Reviewing a minibinder against a LysR substrate-binding domain

The binder covers a target surface made of an exposed strand, the loop that follows it, and a largely hydrophobic helical face bordered by charged side chains. The target is a LysR substrate-binding domain-containing protein from Hyphomicrobiales. All structures and binding effects described here are inferred by computation, and none has been observed experimentally.

Target sequence: MCGARVMPPPGRAKGYCDGIAARIGSIRIVVCGSPSYLEARGRPQHLADLADHDCVTIDDRVSPSIWRFVRGGRAKIAPIKSRLCVNTSEAAVLAAIAGAGLTRVMSYKMDAAKQAGTLAIVLDNFEPEPLPVHIVYSPRKPVPMKLRAFVNWMTPRLKTRLALD

Starting binder sequence: MNEFGDIEFIFKNDRELFFDVMREFLKEAKKQPISPERRKELEELRDALKILIKMTENPEFRKEVEIFVEQIEKLINKN

A model of the two together, with the target as the first chain:
Amino acid sequence: MCGARVMPPPGRAKGYCDGIAARIGSIRIVVCGSPSYLEARGRPQHLADLADHDCVTIDDRVSPSIWRFVRGGRAKIAPIKSRLCVNTSEAAVLAAIAGAGLTRVMSYKMDAAKQAGTLAIVLDNFEPEPLPVHIVYSPRKPVPMKLRAFVNWMTPRLKTRLALD
Amino acid sequence: MNEFGDIEFIFKNDRELFFDVMREFLKEAKKQPISPERRKELEELRDALKILIKMTENPEFRKEVEIFVEQIEKLINKN
Repeated sequence: MCGARVMPPPGRAKGYCDGIAARIGSIRIVVCGSPSYLEARGRPQHLADLADHDCVTIDDRVSPSIWRFVRGGRAKIAPIKSRLCVNTSEAAVLAAIAGAGLTRVMSYKMDAAKQAGTLAIVLDNFEPEPLPVHIVYSPRKPVPMKLRAFVNWMTPRLKTRLALD
Repeated sequence: MNEFGDIEFIFKNDRELFFDVMREFLKEAKKQPISPERRKELEELRDALKILIKMTENPEFRKEVEIFVEQIEKLINKN
């Protein structure tokens, strides 16, 4: 069961990462909005500008309610105004496409909309460190041949999905 | 202890990427009649996912993978 490992744990013992890893790529956490929204409300250039924007937030019990950014190597929390709260990143992307506001999602969730021109990324200079993605599985026992074949089948597909970023 | 001992796969922070890839693959597989080569690919995929179901300790992940197995079996059983 190779998984997308978003970030290696710092300082973890070898046993924590004792599986075979395949580097897939990385995932950015991006802020985006529709071109029509940005034309009407302006493109934010600094984190403080978010106070003047409407945001679509996600409450899926996993996503942080606080939008964290990096400026000059330091963590920053931006002032956001939640206009709409949804329960999935897919719903947030659709709402942003419809012009409801800015949203913050993992990059692969919006890459098709970016390529179609229905969403544009903003504040990219303030993005936190991209999250590395790996496939990891334990080598404590020989990996079954069928599962190794599945990992080999899945790896290029995951890489292709992330390359659309 | 599962039948694979200490083998452990980690999907961390974003199992949705895996699910997105699987959903797209199955969407494409539904568009055309299944060739003998595609049938073999689907059978091997189904078998591997059944192994993954046995290995995982995460019940939510198991349920999602079971849905993919069901979809694959429906495709295999079509004329």

The starting binder lays a short strand and its leading loop along target V136 and S138. Its first helix rests on target Y108, M154, L158 and R161, and its second on K146, L147, F150 and W153. Mutations are always in the 79-residue binder, and any residue numbered above 79 is the target's. Each step is compared with the reference, the best design up to that point.

Step 1 combines K12M and A48V, and the modelled interface deteriorates. Binder K12, in the strand, only grazes target Y16, whereas methionine packs on V133. In the second helix, valine meets target F150 as alanine did. The pose shifts, perhaps to accommodate the branched valine, but the contacts give no clear cause. The starting design remains the reference.

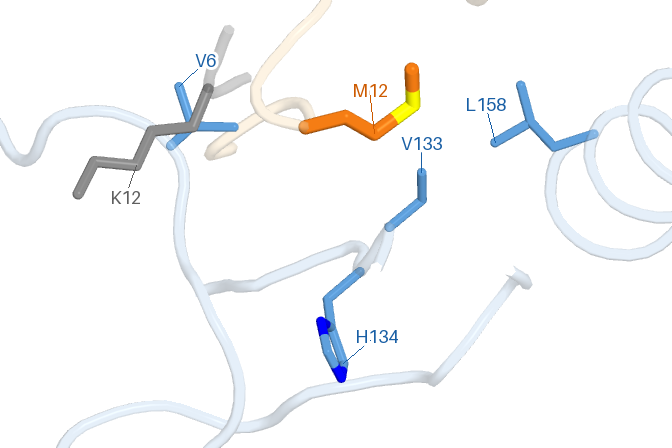
K12M near target V133 and H134, with the old binder laid onto the new pose, the old side chain gray, the new one orange and target residues blue. Each close-up shows one of several predicted models, with close polar atoms joined by dashes; only those that persist from model to model count as bonds in the text.

Step 2 introduces K12S, L17E and M55L, and the modelled interaction becomes much weaker. No reliable pose emerges, so the new contacts are unknown. Binder L17, in the first helix, had nestled among target Y108, L158, R161 and L162, while M55 lay on L147. Burying a carboxylate in that mostly nonpolar pocket is the likeliest problem, though the three mutations cannot be separated. None is kept.

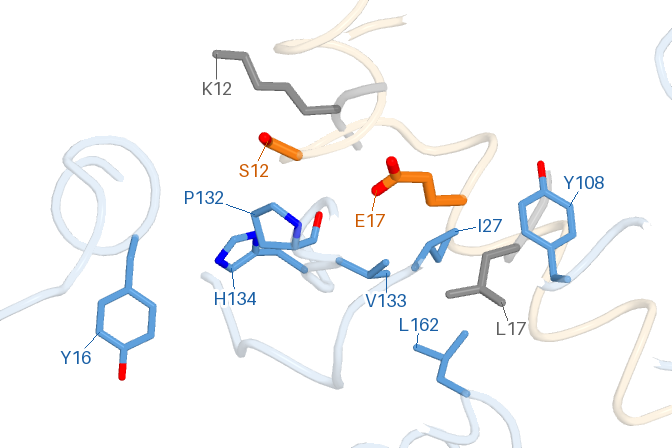
L17E and K12S, with target Y108, V133, H134 and L162.

With G5A and L45I in step 3, the modelled interface improves. Isoleucine in the second helix covers the same target F150 and W153 as leucine, while loop position 5 loses a faint contact with K141. The pose adjusts: binder M22 reaches F150, A48 reaches L147 and E24 forms a salt bridge with R161, although V21 leaves R157. Better seating of the helices may explain the gain. This design becomes the reference.

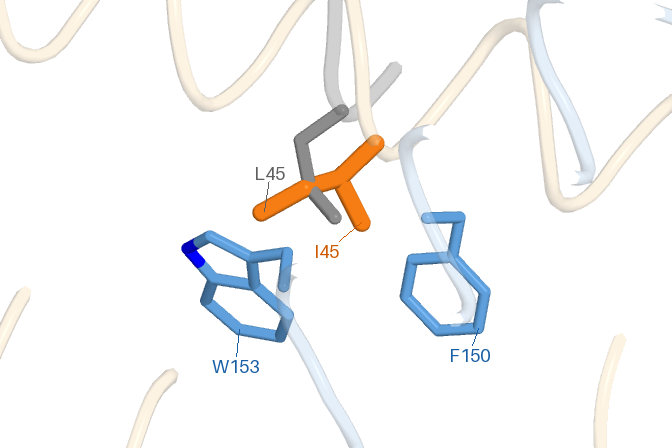
L45I beside target F150 and W153.

Step 4 brings E8P and I10Y, and the modelled interaction gets stronger. In the reference, binder E8 has no stable contact and I10 only brushes the target strand. After a shift in pose, P8 makes a backbone hydrogen bond with target S138 and packs on K141, while Y10 both bonds to the backbone of V136 and packs against it. Proline may stiffen the approach to the strand, and tyrosine suits an extended backbone. Both are carried forward.

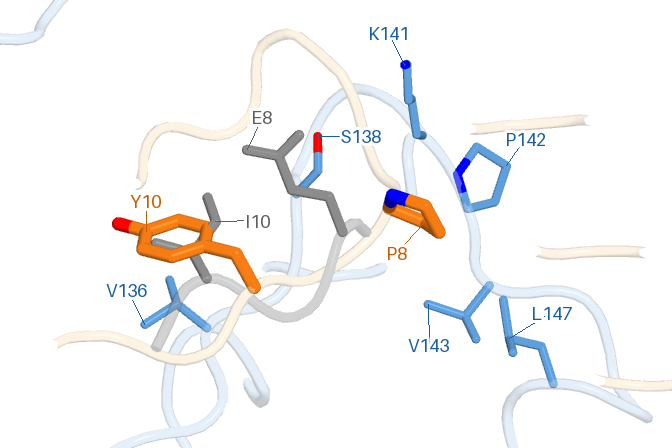
I10Y and E8P, with target V136, S138 and K141.

F18Y and I51F make up step 5, where the modelled interface deteriorates sharply. Tyrosine in the first helix keeps phenylalanine's contacts with target F150 and M154, but brings a hydroxyl into a nonpolar patch. In the second helix, F51 stays on P144 and trades K146 for L147, and binder D47 loses its salt bridge with K146. Either a buried hydroxyl or crowding by the new ring could be responsible. Both are dropped.

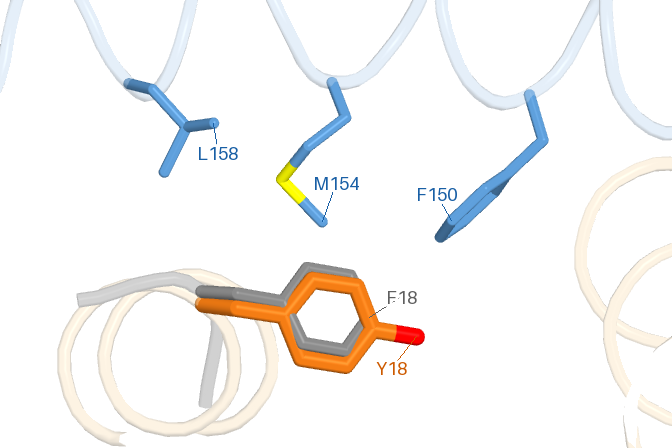
F18Y against target F150, M154 and L158.

In step 6, I7D and E16Q make the modelled interaction stronger. Loop position 7 has little contact with the target as either residue. Binder E16, in the first helix, had a salt bridge with target K109 but also lay near the like charge of E90. Glutamine gives up both, suggesting that the repulsion may have outweighed the attraction. Elsewhere, binder P8 gains packing on L147 and F9 on F150. The pair joins the reference.

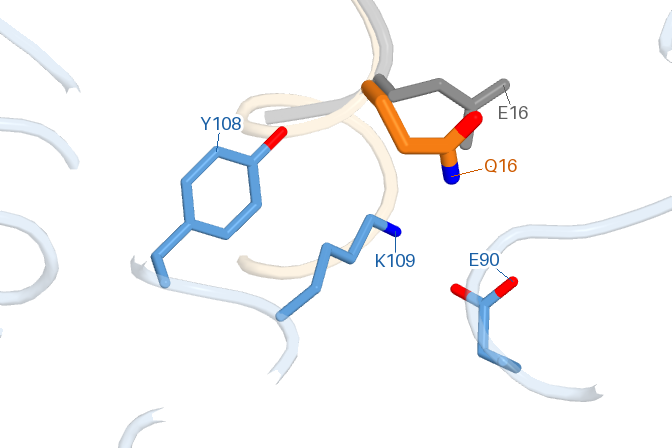
E16Q near target E90, Y108 and K109.

Step 7 tries D20L and F25Y in the first helix, and the modelled interface is essentially unchanged. Binder D20 also sits between target E90 and K109, and leucine exchanges those opposing charge effects for packing on Y108. Tyrosine at 25 lies on W153 as phenylalanine did. Both positions appear to have some latitude, and the reference stays.

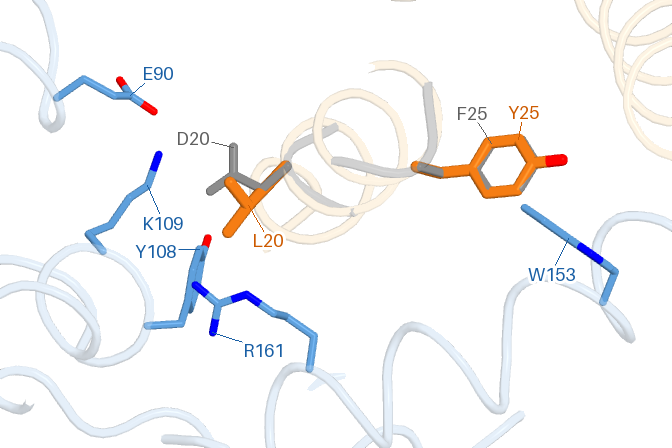
D20L and F25Y, with target E90, Y108, K109 and W153.

After P8A and L17F in step 8, the modelled interaction is weaker. Alanine retains the backbone bond to target S138 but loses proline's packing on L147. Phenylalanine keeps all of leucine's partners and adds target I27, while binder D14 loses its contact there and its hydrogen bond to Y108. A looser loop or an overfilled pocket could account for the result. Neither mutation is retained.

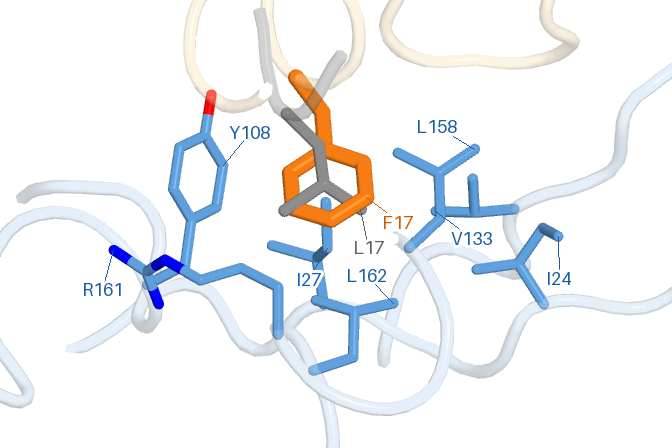
L17F among target I27, Y108, L158, R161 and L162.

Step 9 pairs D20S with M22F, and the modelled interface deteriorates greatly. Serine gives up the salt bridge with target K109 and hardly reaches Y108. Phenylalanine, also in the first helix, keeps F150 and W153 but loses M154. Since step 7 tolerated losing that salt bridge, suspicion falls more on the rigid ring replacing a flexible methionine, although serine is also a poor helix former. The reference holds.

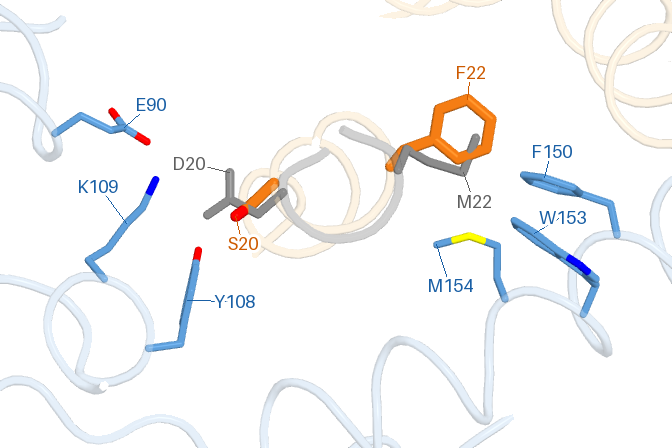
M22F and D20S, with target Y108, K109, F150, W153 and M154.

D6F and L52K, in step 10, leave the modelled interaction far weaker. Binder D6 had tied the leading loop to the target through a salt bridge with R140 and a backbone hydrogen bond to K141. Phenylalanine finds no lasting partner, the pose moves, and binder P8 loses its bond to S138. Position 52 stays marginal to L147, though lysine there may disturb the binder's own packing. Both are discarded.

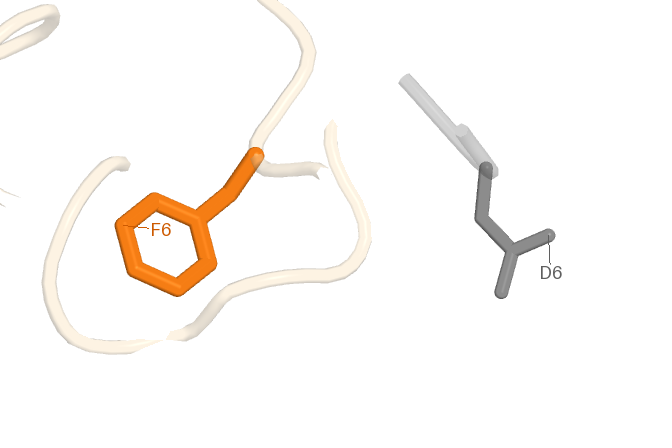
D6F, with the old binder laid onto the new pose and no target residue near enough to draw.

Step 11 makes D14M and M22A, and the modelled interface deteriorates severely. At loop position 14, methionine leaves target I27 and Y108 for V133 and I135. Alanine at 22 no longer reaches F150, W153 or M154, plausibly leaving a hole in the hydrophobic contact. Together with step 9, this suggests that methionine fits there especially well, though neither step isolates it. The reference is unchanged.

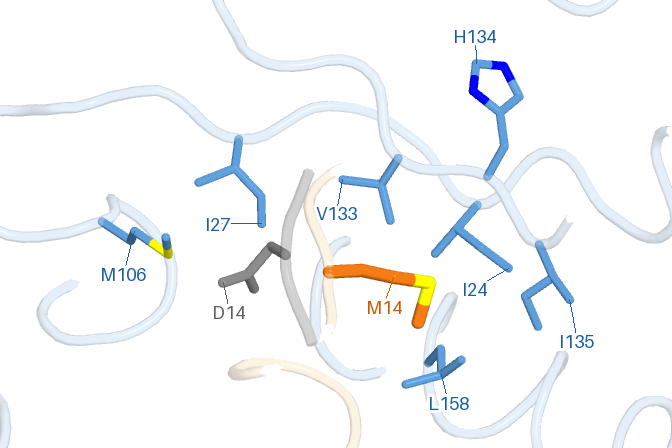
D14M near target I27, V133 and I135.

With A5Q and N13I in step 12, the modelled interaction gets much weaker. Position 5 remains peripheral. Binder N13, just past the strand, had hydrogen-bonded to the backbone of target P132, whereas isoleucine packs on M106, L131 and V133. That packing may be a poor substitute for a polar bond that positions the turn. Binder D6 also loses its bond to K141. The pair is set aside.

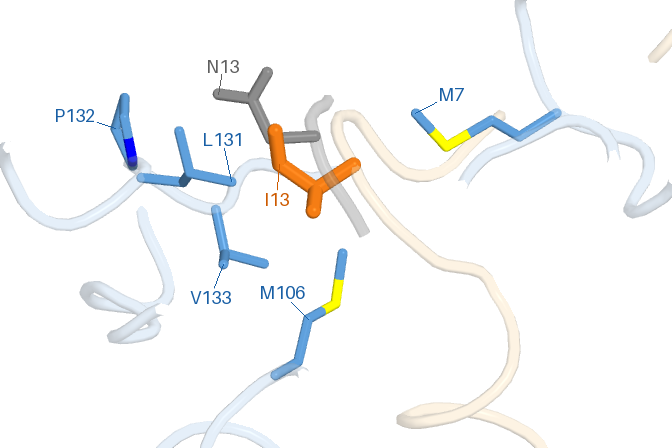
N13I beside target M106, L131, P132 and V133.

Step 13 tests D6Q and I45G, and the modelled interface deteriorates. Neutral glutamine loses the links to target R140 and K141, echoing step 10. Glycine gives up the packing on F150 and W153 and may also loosen the second helix. Either loss could be enough, and the reference stands.

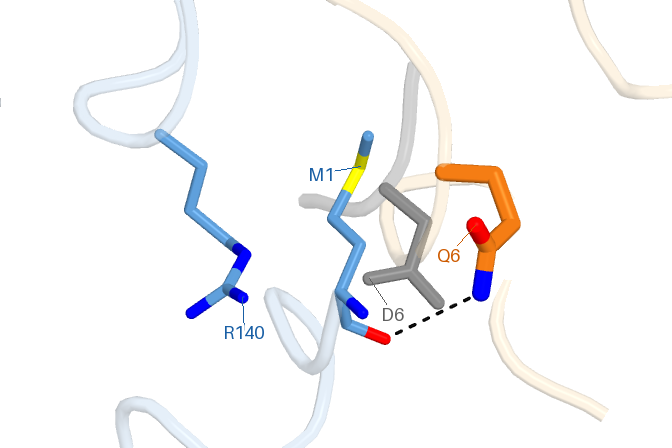
D6Q with target M1 and R140.

In step 14, K12R, D14G and Q32E make the modelled interaction stronger. Arginine keeps lysine's backbone bond and packing with target H134 and extends onto V136. Glycine surrenders the contacts with target I27 and Y108, but binder N13 now packs on V133 and D20 hydrogen-bonds to Y108. Loop position 32 is away from the target before and after. Glycine may ease the turn into the first helix, and its acceptance suggests that lost D14 contacts alone do not explain the earlier setbacks. All three enter the reference.

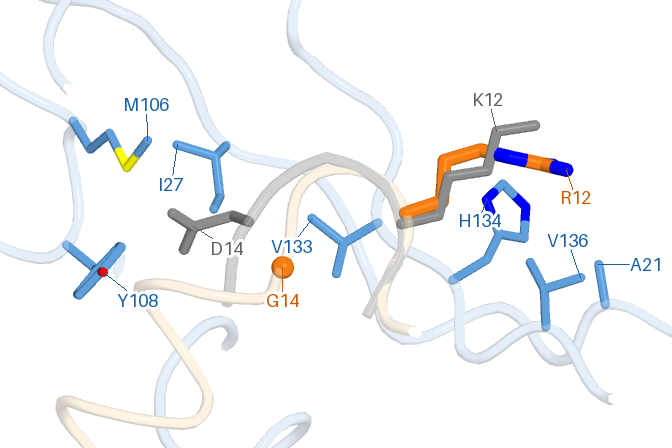
K12R and D14G, with target I27, Y108, V133, H134 and V136.

Step 15 alters the strand with Y10M and F11Y, and the modelled interface deteriorates. Methionine keeps the backbone bond to target V136 but loses the packing on it. Y11 retains I135 and L158, adds target I24 and M154, and hydrogen-bonds to T155 and the V151 backbone. These additions may not repay the burial of a hydroxyl or the loss of the ring at 10. Neither is adopted.

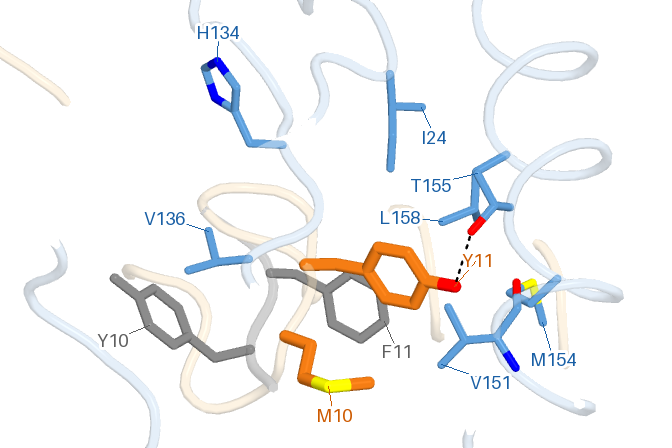
F11Y and Y10M, with target I24, V136, V151, M154, T155 and L158.

R12V, E24D and M55E, in step 16, leave the modelled interaction about as strong as before. Valine preserves the strand pairing with target H134 but not the contact with V136. The shorter D24 loses the salt bridge with R161, while E55 swaps packing on P144 for a salt bridge with K141. Gains and losses may cancel, and the reference stays.

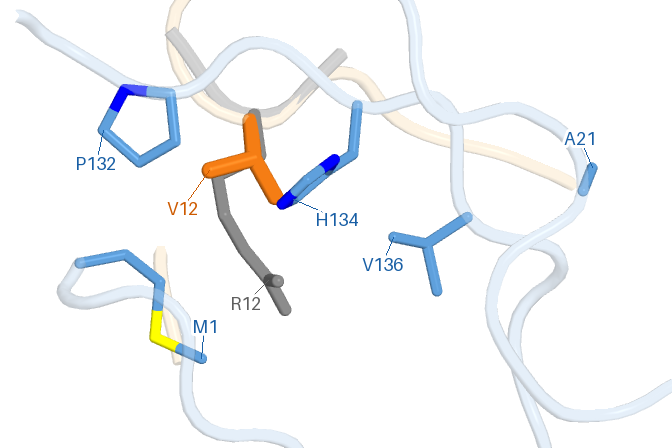
R12V near target P132, H134 and V136.

The best design overall is that of step 14, carrying G5A, I7D, E8P, I10Y, K12R, D14G, E16Q, Q32E and L45I. Its modelled interface is confidently placed and far better than the starting one.

Final binder sequence: MNEFADDPFYFRNGRQLFFDVMREFLKEAKKEPISPERRKELEEIRDALKILIKMTENPEFRKEVEIFVEQIEKLINKN

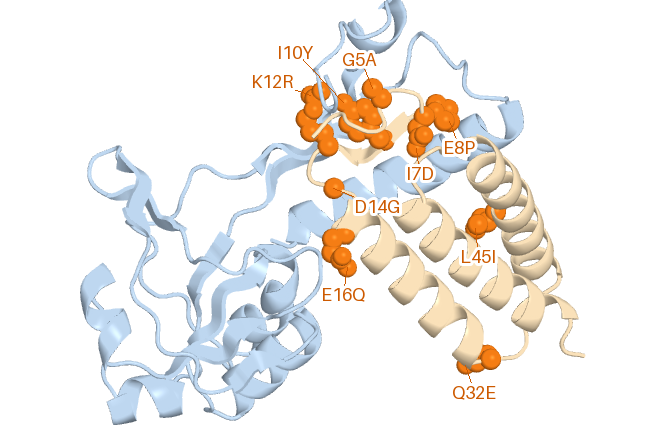
The final complex, with the target pale blue, the binder pale orange and side chains that differ from the start as orange spheres.

Although mutations were never tested singly, the predictions favor a consistent arrangement. Binder P8, Y10 and R12 pair through their backbones with target S138, V136 and H134, with F9 and F11 packing on I135. An acid at binder position 6 serves R140, and asparagine at 13 bonds to P132. The helices need well-fitted hydrophobic side chains: leucine at 17 between Y108 and L162, phenylalanine at 18 and methionine at 22 on F150 and M154, and isoleucine at 45 on F150 and W153. At the rim, the models favor a neutral residue at 16, near E90, and tolerate changes at 24, 25 and 55. They argue against charges or hydroxyls in the buried patch, larger rings at 17, 22 or 51, and trimming 22 or 45 to very small residues.